A tryptophan on one of the target's strands sits in the middle of this binding site, with acidic residues and further aromatic rings nearby. The target is a DUF4375 domain-containing protein from Bacteroidota, and the binder is a nanobody. All structures and effects described here are computed predictions, and none has been confirmed by experiment.

Target sequence: MKLKLTIFILTLIMSINTFAQIQQNDYNLFQAKEFSKDISLFKAKTFLIHNVLKTSESALQFEAIPLAAASSGEMTTLLYKCESQNKEGLVLGFYGEYWNDAGVIFQGYGFKNLSKDQAFEFLNKIESEIDKNNKFLKSNNDNNNIVFEYNDLKVVIWTTSGSYLMRIYWNGFDSTWEKTSYERSKRRFERKI

Starting nanobody: EVQLLESGGGEVQPGGSLRLSCAASGFISITDYLSWYRQAPGKQREWVSVIMGIVVKLYAESVKGRFTISRDNAKNTLYLQMSSLRAEDTAVYYCARYRKSGGRASLVSWGQGTLVTVKP

A model of the two together, with the target as the first chain:
Amino acid sequence: MKLKLTIFILTLIMSINTFAQIQQNDYNLFQAKEFSKDISLFKAKTFLIHNVLKTSESALQFEAIPLAAASSGEMTTLLYKCESQNKEGLVLGFYGEYWNDAGVIFQGYGFKNLSKDQAFEFLNKIESEIDKNNKFLKSNNDNNNIVFEYNDLKVVIWTTSGSYLMRIYWNGFDSTWEKTSYERSKRRFERKI
Amino acid sequence: EVQLLESGGGEVQPGGSLRLSCAASGFISITDYLSWYRQAPGKQREWVSVIMGIVVKLYAESVKGRFTISRDNAKNTLYLQMSSLRAEDTAVYYCARYRKSGGRASLVSWGQGTLVTVKP
Repeated sequence: MKLKLTIFILTLIMSINTFAQIQQNDYNLFQAKEFSKDISLFKAKTFLIHNVLKTSESALQFEAIPLAAASSGEMTTLLYKCESQNKEGLVLGFYGEYWNDAGVIFQGYGFKNLSKDQAFEFLNKIESEIDKNNKFLKSNNDNNNIVFEYNDLKVVIWTTSGSYLMRIYWNGFDSTWEKTSYERSKRRFERKI
Repeated sequence: EVQLLESGGGEVQPGGSLRLSCAASGFISITDYLSWYRQAPGKQREWVSVIMGIVVKLYAESVKGRFTISRDNAKNTLYLQMSSLRAEDTAVYYCARYRKSGGRASLVSWGQGTLVTVKP
């Protein structure tokens, strides 16, 4: 009984990480006045503490700086620095509704860590692909698309009304990242890292 | 408003194949979710499959491995390739369109349905 319950709980937890089920409190991520002051920042810091940084009985100093929250409500970016562990990078937050295998829509969130080098590679890759493909994308708004991968991130870019939009696919999430939030994130990351 | 029209239904023997189409009357964003549902006589409508944007495809357990969802963005058309059909697949099949905005997926369009009959 305990082993079967433990296996069921682990299977459920793994399913939740792909299709993260969130109570009413997680809806507040889209209603917060400012990312820096809401539950999404707390959850991103918790992710850092449990998944990126190595903690001990000794106090650990680190910075966690929110860079931008997408107006779509589906993406956040956070810069982190921990000098003592030589760790710095970018946390991508993914939020939104998604389907489970029973056809039920859930709302959830997840976080992806990018080291400093990975963050620059990813952010620069997006800019480079937009620059290379700008004519193709704009020659047929909404219908011409590019797609590329960076590690387990898949990026689809297109234009609508002459402005580009992107969709980031990761770990079951499909978050819209509009031009201004991407550009703000990249600029602030470059300035503060 | 964008309207959805299903086609490709018909009669088929057990083990056979059919390809359903769902044509939209206008533009469908590549961020939209496009889904298939089915309703057998006397039963509740059940979810069959969804394509979220153009990348992620999900299937109900009862059809996994037998059905394939796809979309052609240039033609504003959703497809369901059905193979290894069984009598229990007999139903009216509906397509549905969800608009994803602000992190929410809202149902905005619903087709009229196409009948699939798998002979006993």

Residues are numbered sequentially along each chain, with no antibody numbering scheme. The tryptophan is target W99, initially surrounded by binder Y33, W47, V50, M52, L58 and Y98. Each step changes the current lead, meaning the best binder so far, and is judged against it.

## Step 1: Y33R

Binder Y33, in CDR1, rests against target W99 and hydrogen-bonds to target D174. As a result of Y33R, predicted affinity is neither gained nor lost, so the starting design remains the lead.

The arginine still touches W99, forms a salt bridge with D174 and bonds to the backbone of target E97. Binder I30 and T31 each lose a contact, which may cancel those gains.

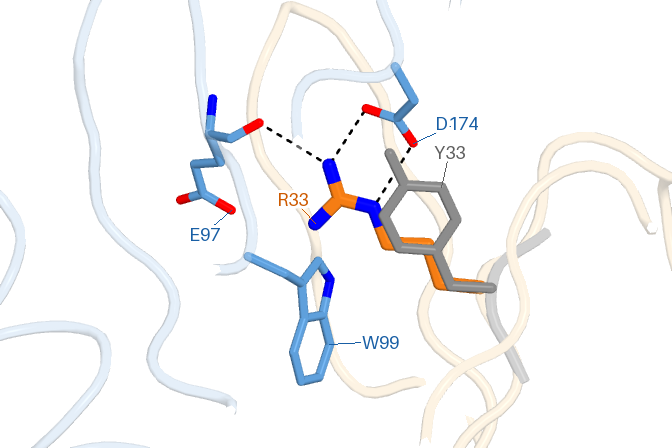
Y33R near target E97, W99 and D174, with the old side chain gray, the new one orange and target residues blue. The close-ups each come from a single predicted structure, whose polar contacts are dashed; the text follows the consensus of the predictions, so the two can differ.

## Step 2: I30N

Binder I30, also in CDR1, leans on target W158. Owing to I30N, the modelled complex strengthens, and this becomes the current lead.

Asparagine keeps that contact and adds hydrogen bonds to target N145 and the D142 backbone. It probably satisfies polar groups that an isoleucine side chain cannot.

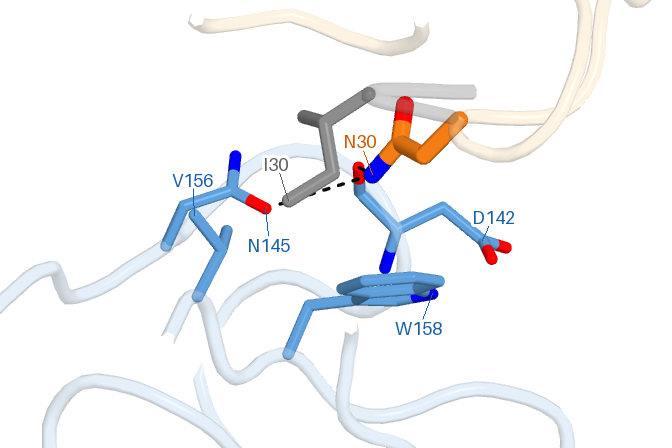
I30N with target D142, N145, V156 and W158.

## Step 3: Y33D

This change replaces binder Y33, still against target W99 and D174, with aspartate. The prediction is enhanced binding, and Y33D is carried forward.

Aspartate both touches W99 and hydrogen-bonds to it. Neither tyrosine nor arginine makes that bond, so it is the likely source of the gain.

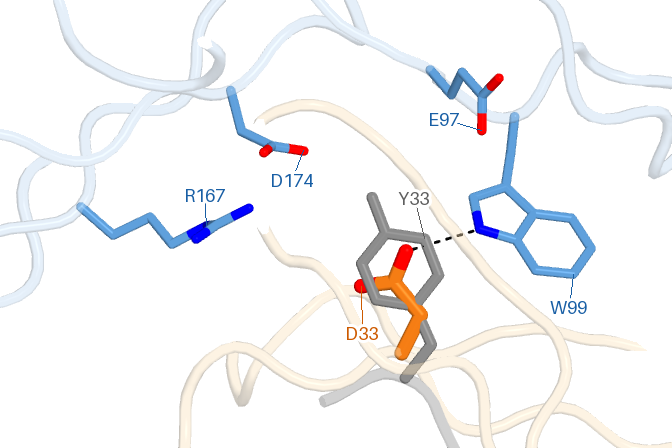
Y33D among target E97, W99, R167 and D174.

## Step 4: N30H and G103T

Binder N30 bonds to target D142 and N145, while binder G103, in CDR3, pairs backbone to backbone with target E97. With N30H and G103T, the binder is expected to bind less tightly, and neither is kept.

Threonine preserves the pairing and contacts target E74 and G96, but histidine only grazes the asparagine's former partners, and the binder shifts. The lost hydrogen bonds are a plausible cause, though either change could be responsible.

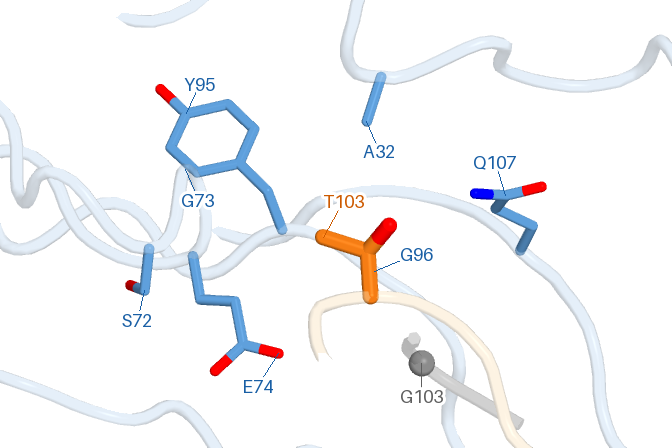
G103T with nearby target residues, including S72, E74, Y95 and G96.

## Step 5: T31A and A105L

Binder T31, in CDR1, lies against target W158 and R167. Binder A105, in CDR3, touches target I105 and bonds through its backbone to target E97. For T31A with A105L, the model expects binding to rise, and both join the current lead.

Leucine keeps the backbone bond and spreads across target E97, Y98, W99 and I105. Alanine retains the threonine's contacts and regains a backbone bond to R167 seen in the starting design. Burying more nonpolar surface probably helps, but the credit cannot be divided.

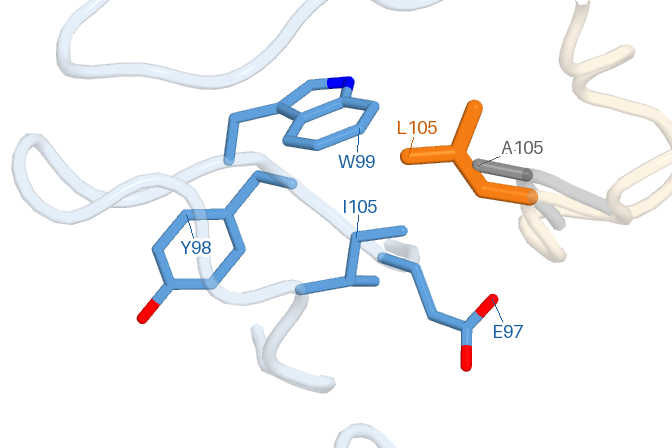
A105L beside target E97, Y98, W99 and I105.

## Step 6: D33Y

Binder D33 hydrogen-bonds to target W99 but sits near the like charge of target D174. As a result of restoring tyrosine, predicted affinity drops, so D33 stays.

Tyrosine again bonds to D174, while the bond to W99 disappears and binder L105 loses touch with that ring. As in step 3, engaging W99 through aspartate seems worth any repulsion.

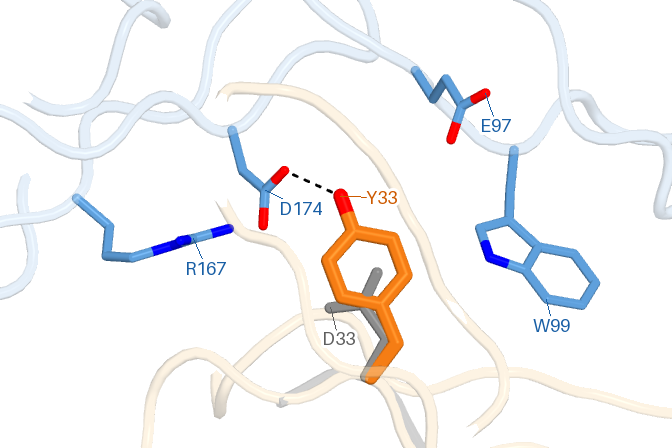
D33Y with target E97, W99, R167 and D174.

## Step 7: Y98M

The binder's own Y98, in CDR3, presses against target W99 and I105. After Y98M, the modelled complex is about as stable as before, and the lead is unchanged.

Methionine keeps only the W99 contact. A flexible nonpolar chain can apparently stand in for the ring here.

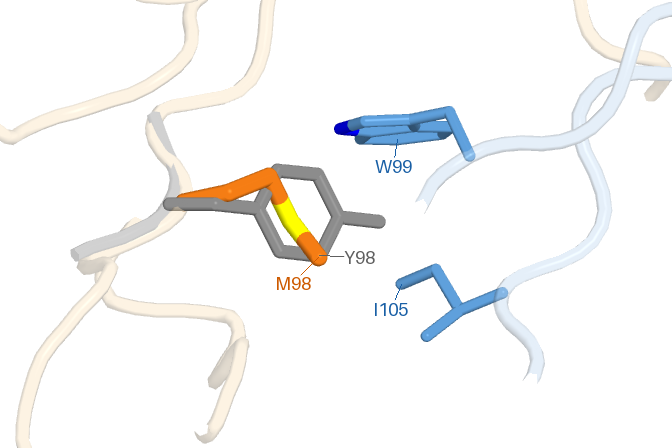
Y98M next to target W99 and I105.

## Step 8: Y98R

The same binder tyrosine, lying on target W99 and I105, now becomes arginine. The prediction is sharply reduced binding, and the tyrosine is retained.

Arginine touches I105 and forms a salt bridge with target E97, but leaves W99. The binder shifts, and its L58 also comes off that ring. The salt bridge seems poor compensation for uncovering the tryptophan.

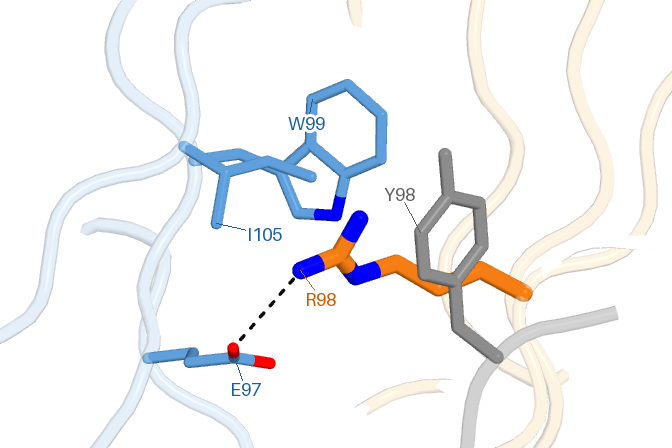
Y98R with target E97, W99 and I105.

## Step 9: D33P

Proline replaces binder D33, the hydrogen-bond partner of target W99. With D33P, the binder is expected to bind far less tightly, and the change is dropped.

Proline touches W99 without bonding to it. The binder moves, and its K100 loses a salt bridge to target D174. Tyrosine also lacks the W99 bond yet costs less, so proline's constrained backbone probably does additional harm.

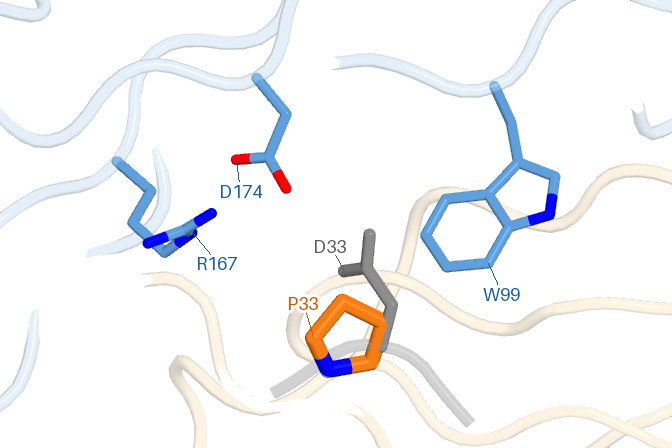
D33P near target W99, R167 and D174.

## Step 10: D33Y and G103A

Binder D33 bonds to target W99, and the backbone of binder G103 bonds to target E74 and E97. For D33Y with G103A, the model expects binding to fall steeply, and the current lead stands.

Tyrosine again trades the W99 bond for one to target D174, while alanine keeps the E97 pairing but loses the E74 bond. D33Y alone costs less in step 6, suggesting that even a methyl group at 103 is unwelcome, at least alongside the tyrosine.

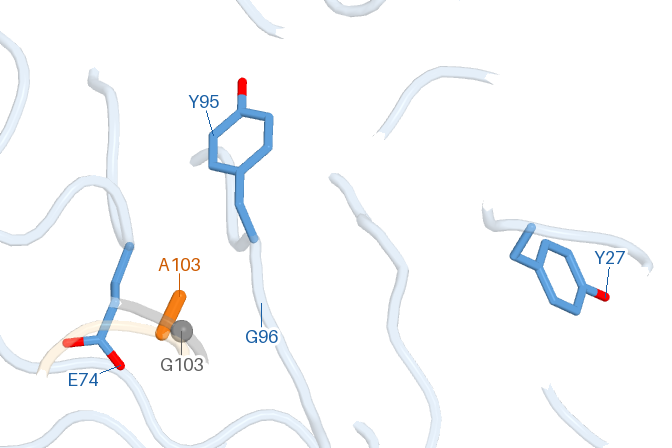
G103A with target Y27, E74, Y95 and G96.

## Step 11: Y98G and L105I

Binder Y98 and L105 both contact target W99 and I105, and the leucine also reaches target E97 and Y98. Owing to Y98G and L105I, the predicted complex weakens, and both are set aside.

Isoleucine keeps the leucine's partners, whereas glycine makes no lasting contact. The missing side chain at 98 is the likelier cause, although neither change is tested alone. Binder L107 now touches W99, perhaps softening the loss.

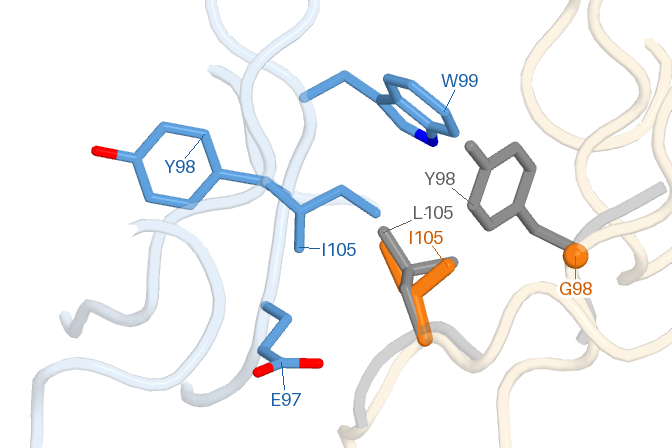
Binder changes L105I and Y98G beside target E97, Y98, W99 and I105.

## Step 12: N30K and K100R

Binder N30 engages target D142, N145 and W158. Binder K100, in CDR3, bonds to the backbones of target E97 and D174 and pairs with the latter's charge. N30K with K100R is predicted to reduce binding greatly, so neither is adopted.

Lysine at 30 keeps only the D142 bond. Arginine at 100 keeps the E97 bond but loses D174 and lies near positively charged target R167. Both sites appear to need a particular geometry, though their shares of the loss are unknown.

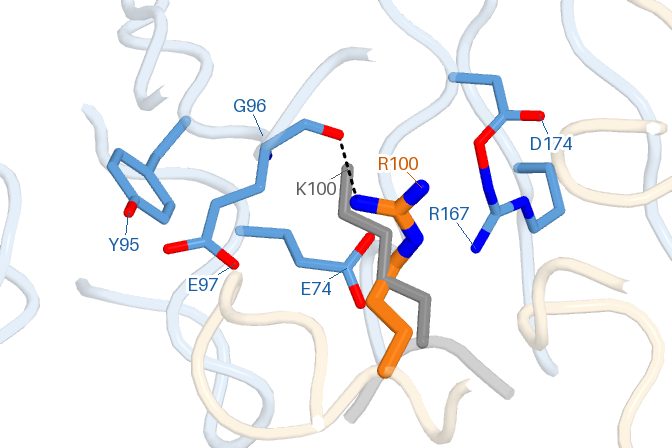
K100R among target residues including E74, E97, R167 and D174.

## Step 13: L105D

Binder L105 covers the patch formed by target E97, Y98, W99 and I105. With L105D, the binder is expected to bind much less tightly, and leucine stays.

Aspartate finds no stable partner, the binder shifts, and its L58 and Y98 both leave W99. A carboxylate probably suits neither the nonpolar surface nor the negative charge of E97.

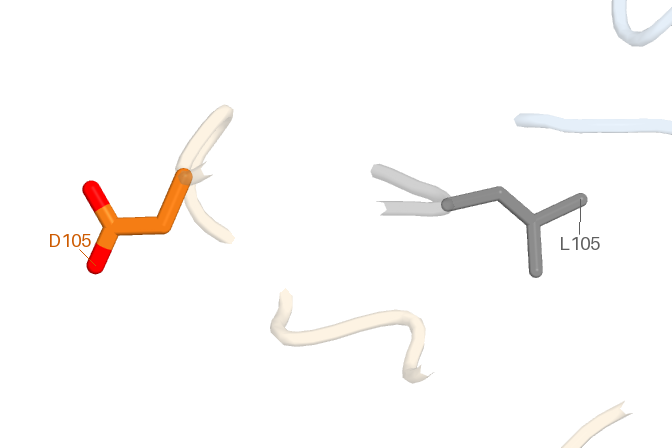
L105D, with no target residue close enough to be drawn.

## Step 14: A31W

Binder A31 sits against target W158 and R167, bonding to the latter through its backbone. For A31W, the model expects binding to fall, so alanine is kept.

Tryptophan touches the same residues, but the hydrogen bond is gone. Its bulk may hold the CDR1 backbone away from R167.

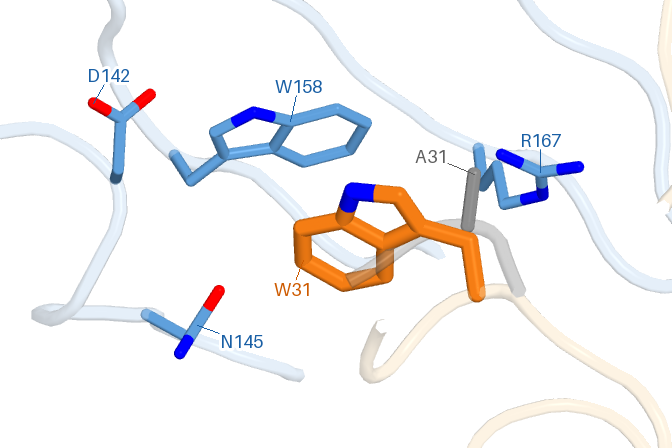
A31W with target D142, N145, W158 and R167.

## Step 15: M52K and G102L

Binder M52, in CDR2, touches target W99 and bonds through its backbone to target Y169. Binder G102, in CDR3, only brushes target S72 and E74. As a result of M52K and G102L, predicted affinity is gained, and both enter the lead.

Lysine preserves the methionine's contacts and adds a salt bridge to target D174 and a bond to the target G172 backbone. Leucine settles against S72. Lysine's long nonpolar stem and charged tip seem well matched to this spot, but either change could supply the gain.

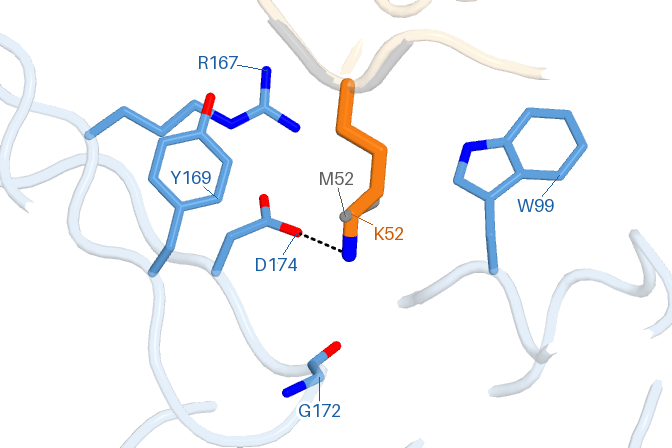
M52K with target W99, R167, Y169, G172 and D174.

## What the predictions favor

The best design overall comes from step 15 and carries I30N, T31A, Y33D, M52K, G102L and A105L. It is predicted to bind far better than the start, with a confidently modelled interface.

Final nanobody: EVQLLESGGGEVQPGGSLRLSCAASGFISNADDLSWYRQAPGKQREWVSVIKGIVVKLYAESVKGRFTISRDNAKNTLYLQMSSLRAEDTAVYYCARYRKSLGRLSLVSWGQGTLVTVKP

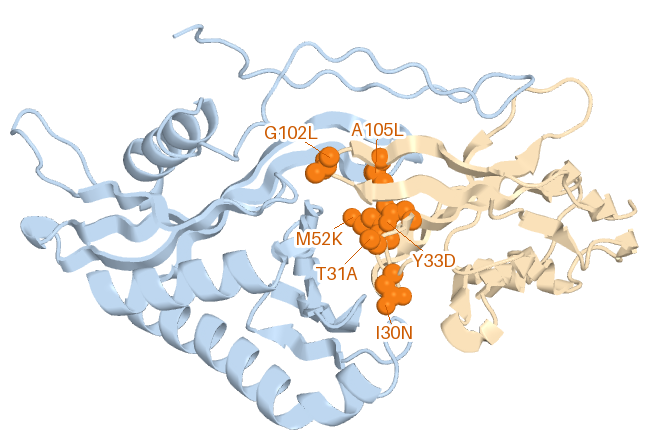
The whole final complex, with the target pale blue, the binder pale orange and side chains that differ from the start as orange spheres.

The predictions favor a binder that encloses target W99. Binder V50, L58 and the stem of K52 contribute, along with tyrosine or methionine at 98 and a branched nonpolar residue such as leucine at 105. Aspartate at 33 adds a hydrogen bond to the ring and, in the final model, a salt bridge to target R167.

Around that core, they favor precise polar contacts: asparagine at binder position 30 for target D142 and N145, and lysines at 52 and 100 for target D174. Small residues suit binder positions 31 and 103, where the backbone does the bonding. The support for K52, K100, L102 and G103 comes only from paired changes.

They argue against charge at binder positions 98 and 105, proline at 33 and bulk at 31, and against gaining a salt bridge at the price of uncovering target W99.